# Fitting a nanobody to a molybdopterin synthase sulfur carrier

One phenylalanine, projecting from a loop near the C-terminus, dominates this site on the molybdopterin synthase sulfur carrier subunit from unclassified Nitrososphaerota. The binder is a nanobody that gathers framework and CDR side chains around that ring. All structures here are predicted, and changes in binding are a computational model's assessment of them, not measurements.

Target sequence: MTLKVRTFAILREIVGKGQMTLELPRQNEGTTVADLRRRILELYPEIPARKIPFGIAVNAKIVDDKSIINDFDEIALLPPISGG

Starting nanobody: QVQLQESGGGLVQAGESLRLSCAASGGTEDINVMGWFRQAPGKEREFVASIRLSDGSTYAMDFVKGRFTISRDNSKNTLYLQMNSLKPEDTAVYYCAARVIIDYEDYVQFIVYWGQGTQVTVSS

The predicted pose of the binder on its target:
């Protein structure tokens, strides 16, 4: 499964660009947001090391980790925006 | 550049079957995934099923799993959706979709091509 993932703010700085392409294995039960999160953390160890929180939006809606991702979904990583 | 034409929709009674077809033409060698979406009146377009062209692997959403089967005829560049045990809630316009990945030097572009849609109406 090939996905385009948009990045913003601190995540864009860590990834080095405003988007990335990710490959995830296709699973019979479906590929989940949790699978996507795990892959991102593997590729960018600075994220868990600095404890940078982020949400995952699928088609402009923040979803939980149990949500299924399809091949046509648009993915964005949303870090906290507030100064706090 | 890719053109998609759906067919096979119609009016059926609950419990019956339909087979949708989607003929692809144009730059079809560049397509990496094909799929079906549907849009019921007053609702957003929703994903139904997809097939990866490189290995033929498929996925279908739980609300149609076991009832709908996506498949492809490589020799005819034709995508199918076999819809069994149809329910009134399956009533929608069904759209064929094809995704192309274009790899530029500085970034990657994902382009999705859509068909015109075919109406499926399931009466009780």
């Amino acid at each position: 499964m090939t996905l385009k993932v948009r990045t913003f703010a601190i995540l864009r700085e860590i990834v080095g660009k405003g988007q990335m392409t990710l490959e995830l294995p296709r699973q019979n039960e479906g590929t989940t947001v949790a699978d996507l999160r795990r892959r991102i953390l593997e590729l960018y160890p600075e994220i868990p090391a600095r404890k940078i929180p982020f949400g995952i939006a699928v088609n402009a809606k923040i979803v939980d980790d149990k949500s299924i991702i399809n091949d046509f979904d648009e993915i964005a990583l949303l870090p906290p925006i507030s100064g706090g | 550049q890719v053109q998609l034409q759906e067919s096979g929709g119609g009016l059926v009674q609950a419990g019956e079957s339909l087979r949708l077809s989607c003929a692809a033409s144009g730059g079809t060698e560049d397509i990496n995934v094909m799929g079906w979406f549907r849009q019921a009146p007053g609702k957003e377009r929703e994903f139904v099923a997809s097939i990866r062209l490189s290995d033929g692997s498929t996925y279908a959403m739980d609300f149609v799993k076991g009832r709908f089967t996506i498949s492809r005829d490589n020799s005819k560049n034709t995508l199918y959706l076999q819809m069994n045990s149809l329910k009134p809630e399956d009533t929608a316009v069904y759209y064929c979709a094809a995704r192309v990945i274009i790899d530029y030097e500085d970034y990657v572009q994902f382009i999705v091509y859509w068909g015109q849609g075919t109406q499926v109406t399931v009466s009780s």

Numbering is sequential along each chain and follows no antibody scheme. The ring is target F72, surrounded by binder V33, F37, F47, A97, R99 and V112. On one side, CDR2 faces the target loops carrying R26 and D71; on the other, CDR3 lies against the strands carrying T2, L3, K4 and Q19. Each candidate is made from, and compared with, the best design so far, called the parent sequence.

## Y59F

Binder Y59, in CDR2, rests against target G30 and I68. With phenylalanine in its place, predicted affinity increases, and the mutation is carried forward. The ring keeps both contacts, so the gain may come from shedding a hydroxyl that is costly to take out of water.

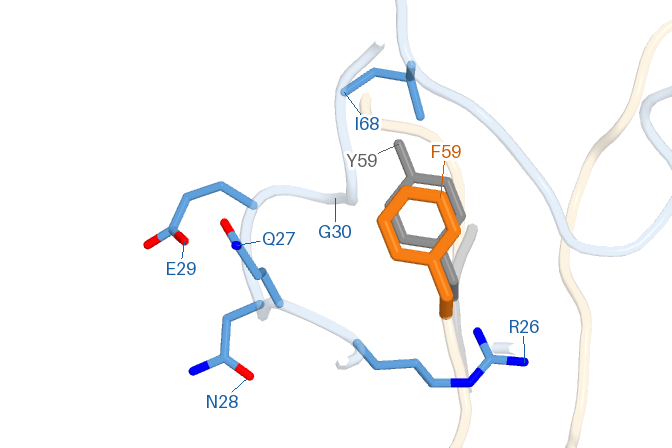
Y59F, with the old side chain gray, the new one orange, and target residues including R26, G30 and I68 blue. Dashes in these pictures mark polar contacts in a single prediction; some don't hold up in repeat predictions, and the text doesn't count them.

## I101R

In CDR3, I101 leans on target T2. Replacing it with arginine leaves predicted affinity about the same, and the parent sequence stays. R101 only grazes target T2 and T21, suggesting that the isoleucine contact is worth little here.

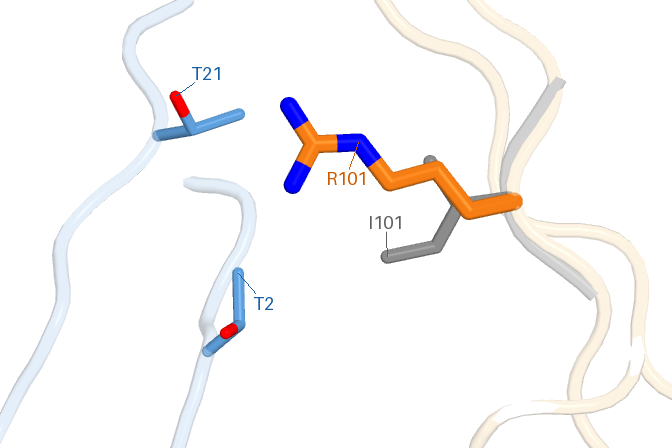
I101R beside target T2 and T21.

## I101Y

The same isoleucine against target T2 now becomes tyrosine. This is predicted to be harmless, but brings no gain and is not kept. Y101 finds no lasting partner on the target, which again argues that this side chain contributes little in this background.

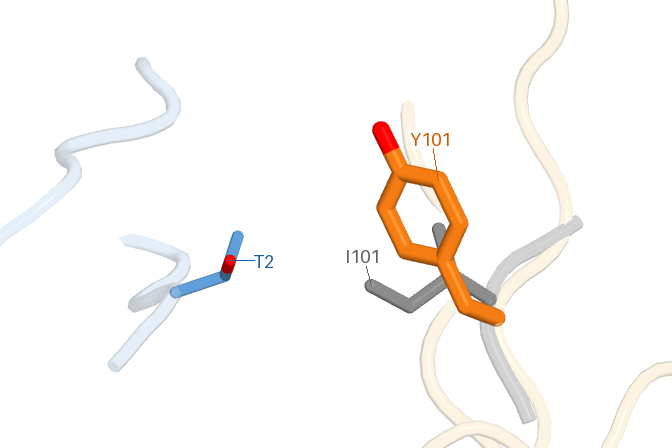
I101Y beside target T2.

## R99M

R99 of CDR3 lies against target F72 and hydrogen-bonds to the backbone of target T2 and D71. The methionine candidate is a far poorer predicted binder and is dropped. M99 still touches F72, but cannot donate those hydrogen bonds. Their loss is the likely cause, and a new salt bridge between binder R52 and target E23 does not make up for it.

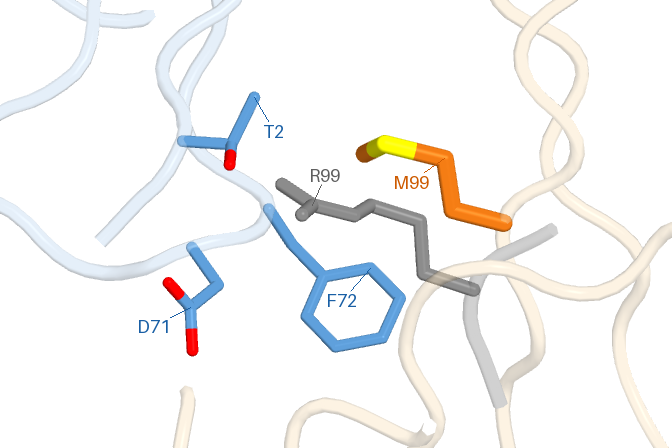
R99M with target T2, D71 and F72.

## G35Q

Binder G35, at the end of CDR1, makes only glancing contact with target F72. Glutamine here is predicted to be very harmful, so glycine stays. The model cannot place this candidate on the target with confidence. A side chain may crowd the pocket for F72, but there are no reliable contacts to confirm it.

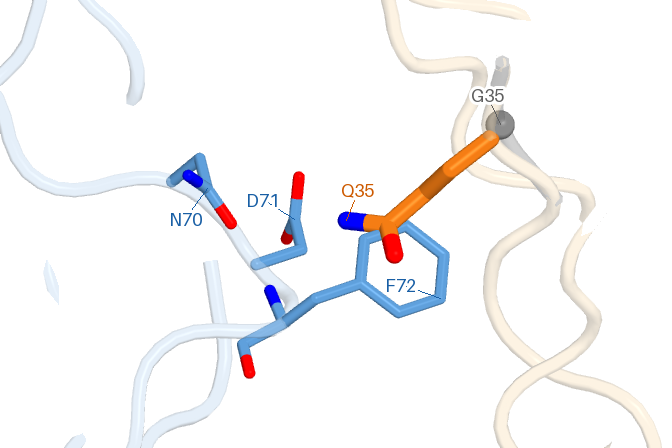
G35Q laid onto the pose of the parent sequence, with target N70, D71 and F72.

## F59L

Leucine replaces binder F59, whose ring sits against target G30 and I68. Predicted binding hardly moves, and phenylalanine is retained. L59 settles against target N70 instead, while binder R52 gains a salt bridge to target E23. The new contacts may roughly repay the lost ones.

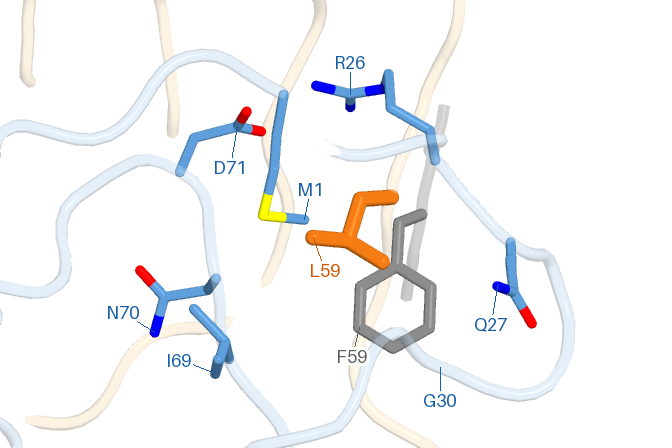
F59L among target residues including R26, G30, N70 and D71.

## R52L+F110H

This candidate changes both flanks: binder R52 sits close to the like charge of target R26, and binder F110 covers target T2, L3 and K4. Predicted affinity decreases sharply, and neither mutation is kept. No dependable arrangement of the complex emerges. Leucine may fit poorly in CDR2, or histidine may be too polar for its patch of strand, but the two effects cannot be separated.

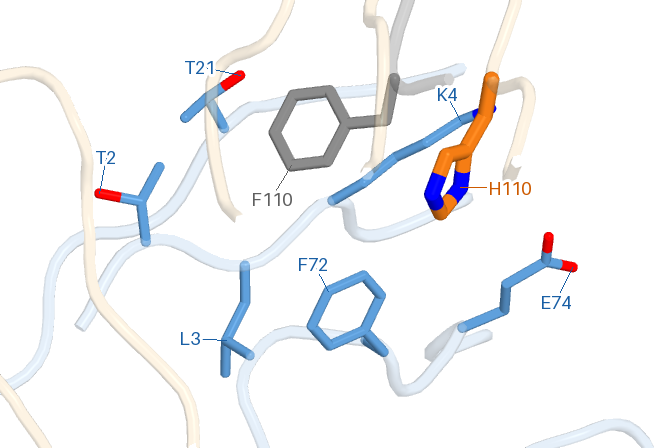
F110H with target residues including T2, L3, K4 and E74.

## V108Q

V108 in CDR3 hydrogen-bonds to target Q19 through its own backbone. With glutamine there, the nanobody is predicted to bind about as well, and the parent sequence stands. The backbone bond survives, and Q108 also touches and hydrogen-bonds to target T21. That extra bond may simply replace one to water.

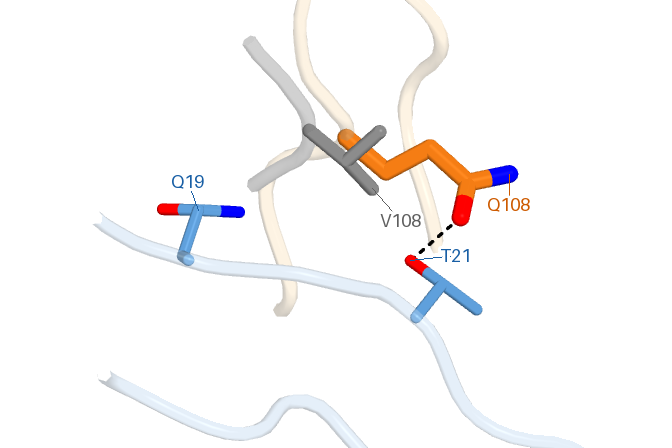
V108Q with target Q19 and T21.

## R52G

Binder R52, with its positive charge near target R26, is now cut back to glycine. This candidate is predicted to bind far better and becomes the parent sequence. G52 scarcely reaches R26, but binder F59 gains contacts with target R26 and N28, and binder F110 with target T21. Removing both charge and bulk probably relieves repulsion and lets the surfaces settle closer.

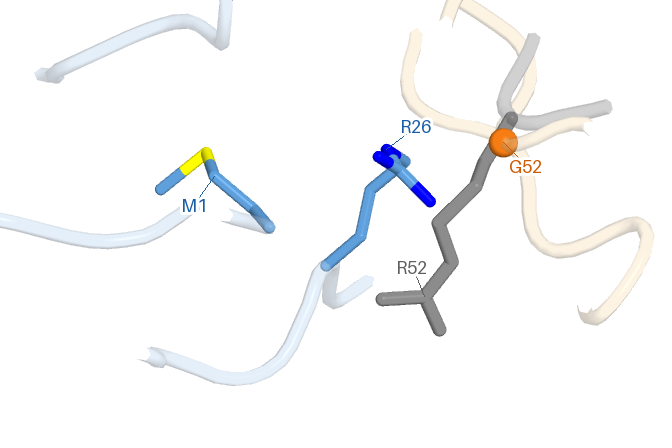
R52G with target M1 and R26.

## R99K+F110L

Two CDR3 residues change together: R99, which touches target F72 and bonds to the backbone of T2 and D71, and F110, which now spans target T2, L3, K4 and T21. The pair is predicted to be helpful, and both are carried forward.

K99 preserves the arginine's contacts, as a long hydrogen-bond donor can. L110 lies against target K4 and E74, binder I101 gains target L3 and K4, and binder S50 presses against target D71. The smaller side chains may allow neater packing, though neither mutation can be credited alone.

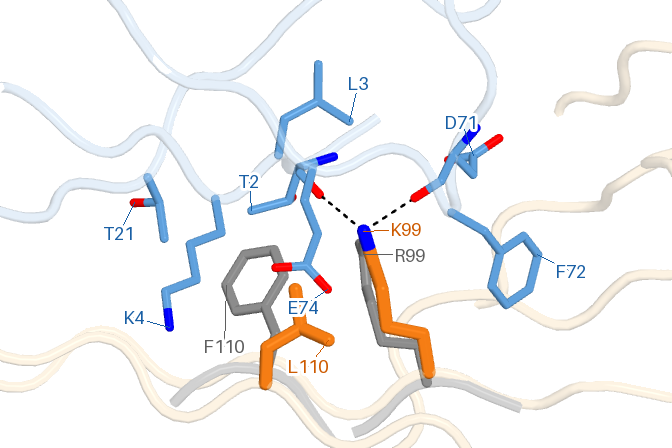
R99K+F110L with target residues including T2, K4, D71, F72 and E74.

## G35T+D103E

Binder G35 just brushes target F72, while D103 in CDR3 sits against target T21, hydrogen-bonding to its backbone and side chain. Mutating them to threonine and glutamate gives a much poorer predicted binder, which is discarded. Its placement on the target is uncertain. Crowding at position 35 would agree with G35Q, but the longer glutamate could also spoil the bonds to T21.

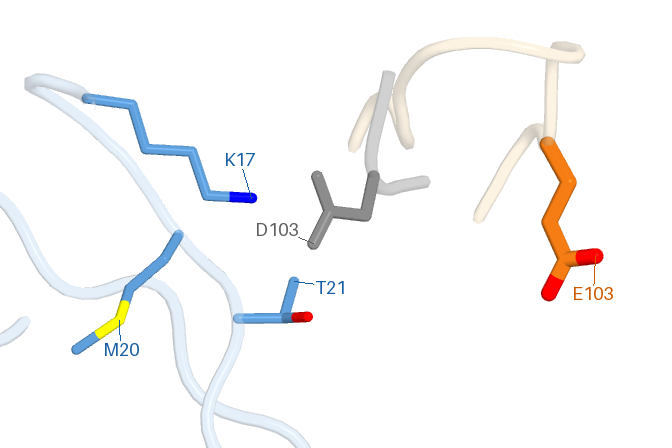
D103E laid onto the pose of the parent sequence, with target K17, M20 and T21.

## T58R+A97V

T58 in CDR2 is at the fringe of target R26, and A97 in CDR3 lines the pocket for target F72. With arginine and valine in these places, predicted affinity is essentially unchanged, and the pair is not adopted. R58 remains marginal to R26, and V97 still meets F72. The pocket seems to accept a little more bulk here, unless opposing effects cancel.

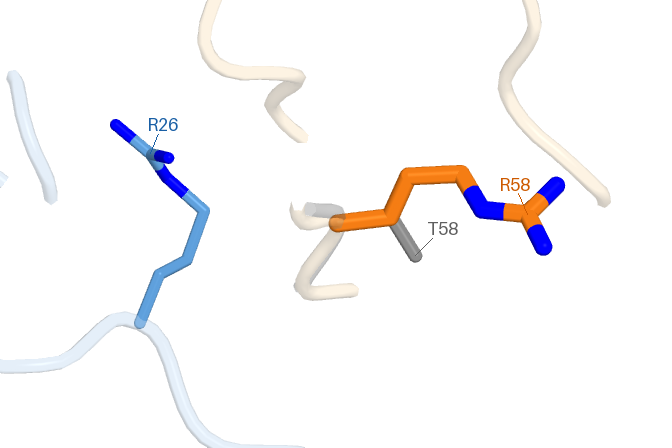
T58R near target R26.

## V33L

V33 in CDR1 nestles against target D71 and F72. Leucine adds one carbon, and the candidate is predicted to bind far worse, so valine stays. L33 touches the same two residues, and binder D103 even gains a salt bridge to target K17, so the contacts do not explain the loss. Possibly the compact, beta-branched valine suits a space where leucine is strained.

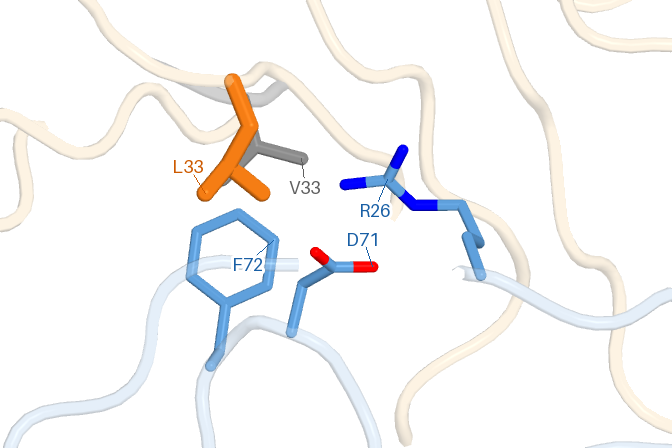
V33L with target R26, D71 and F72.

## S50N+Y107A

S50 in CDR2 touches and hydrogen-bonds to target D71, whereas Y107 in CDR3 only skims target Q19. Changing them to asparagine and alanine is predicted to be strongly harmful, and the parent sequence is retained.

N50 still bonds to D71, and A107 has no persistent contact. Binder F59 picks up target E29 and binder K99 packs against D71, but binder I101 loses target L3, K4 and T21. Either the larger asparagine or the missing tyrosine could shift CDR3 on the strands.

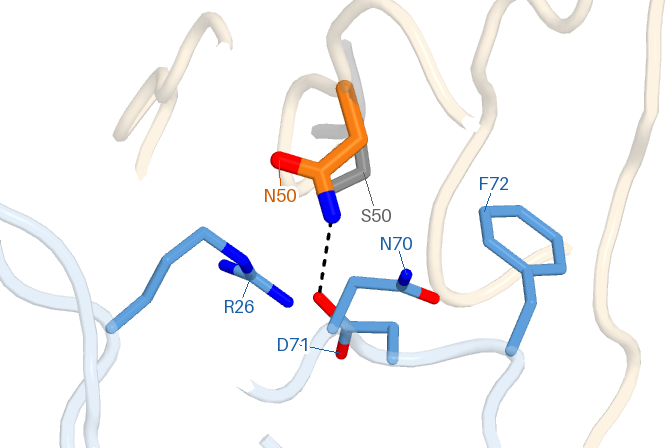
S50N with target R26, N70, D71 and F72.

## G52R+K99R

Both original arginines return, replacing binder G52, which hardly meets target R26, and binder K99, which touches target F72 and bonds to the backbone of T2 and D71. Predicted affinity decreases, and the reversions are dropped.

R99 makes the same contacts as lysine. R52 finds a salt bridge to target E23, but binder D55 loses its own to target R26, binder F59 comes off R26, and binder S50 loses its packing against target D71. Given the result for R52G alone, position 52 is the likelier cause, although this pair does not isolate it.

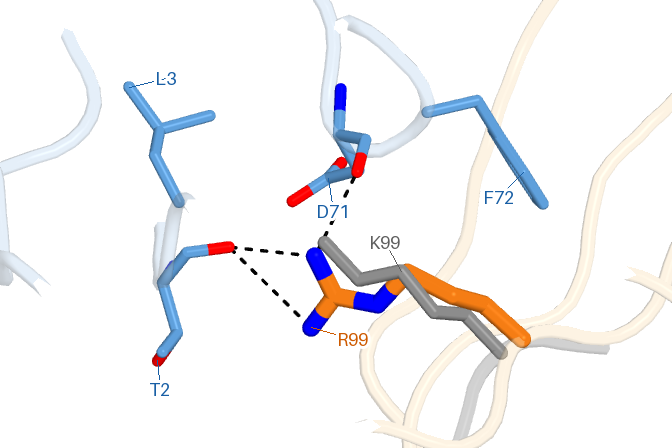
K99R with target T2, L3, D71 and F72.

## N32D+T58S

These binder residues are both peripheral, with N32 lightly touching target T2 and T58 lightly touching target R26. Aspartate and serine together are predicted to be harmless but no help, and are not kept. D32 comes near the like charge of target D71, while S58 merely grazes target R26 and N28. Water may screen the repulsion at this edge.

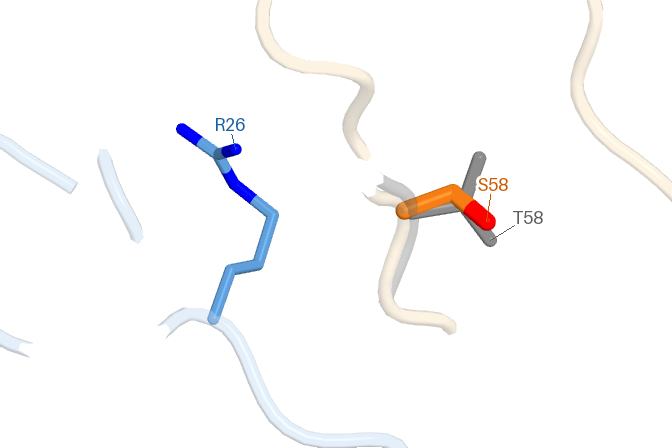
T58S near target R26.

## R52G+Y59F+R99K+F110L

The best design carries these four mutations. It is predicted to bind far better than the starting nanobody, and its interface is modelled with confidence.

Final nanobody: QVQLQESGGGLVQAGESLRLSCAASGGTEDINVMGWFRQAPGKEREFVASIGLSDGSTFAMDFVKGRFTISRDNSKNTLYLQMNSLKPEDTAVYYCAAKVIIDYEDYVQLIVYWGQGTQVTVSS

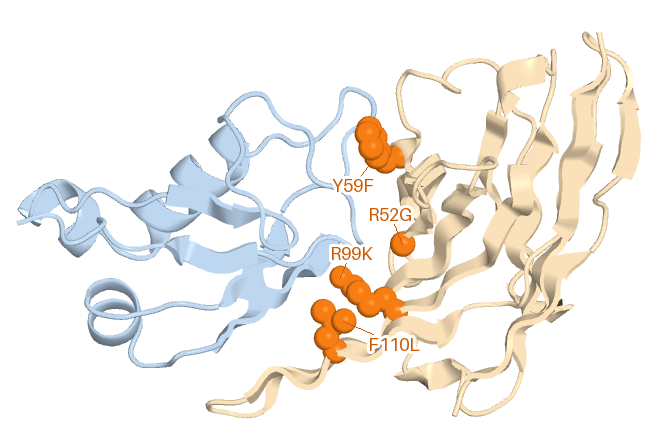
The final complex, with the target pale blue, the binder pale orange, and side chains that differ from the start as orange spheres.

## What this target wants from a binder

The predictions favor a close-fitting, mostly hydrophobic pocket for target F72, built from binder V33, F37, F47, A97 and V112, with glycine at 35. Position 99 completes it and calls for a long, positive hydrogen-bond donor that reaches the backbone of target T2 and D71. Lysine and arginine both serve.

Around target R26, they favor room and complementary charge: glycine at binder position 52, a salt bridge from D55, a hydrogen bond from S57 and a nonpolar side chain at 59. Nearby, the small binder S50 bonds to target D71, and framework K65 to the backbone of target N28.

Along the strands, the favored design bonds binder D103 to target T21 and the backbone of binder V108 to target K4 and Q19, with I101 and L110 supplying aliphatic packing. The side chains at 101 and 108 appear tolerant in the background tested.

The predictions argue against arginine at 52, methionine at 99, leucine at 33 and added bulk at 35. R52L+F110H, G35T+D103E and S50N+Y107A are disfavored as pairs. An extra hydrogen bond or salt bridge does not by itself raise predicted affinity here: every mutation carried forward makes a side chain smaller while preserving the contacts around target F72.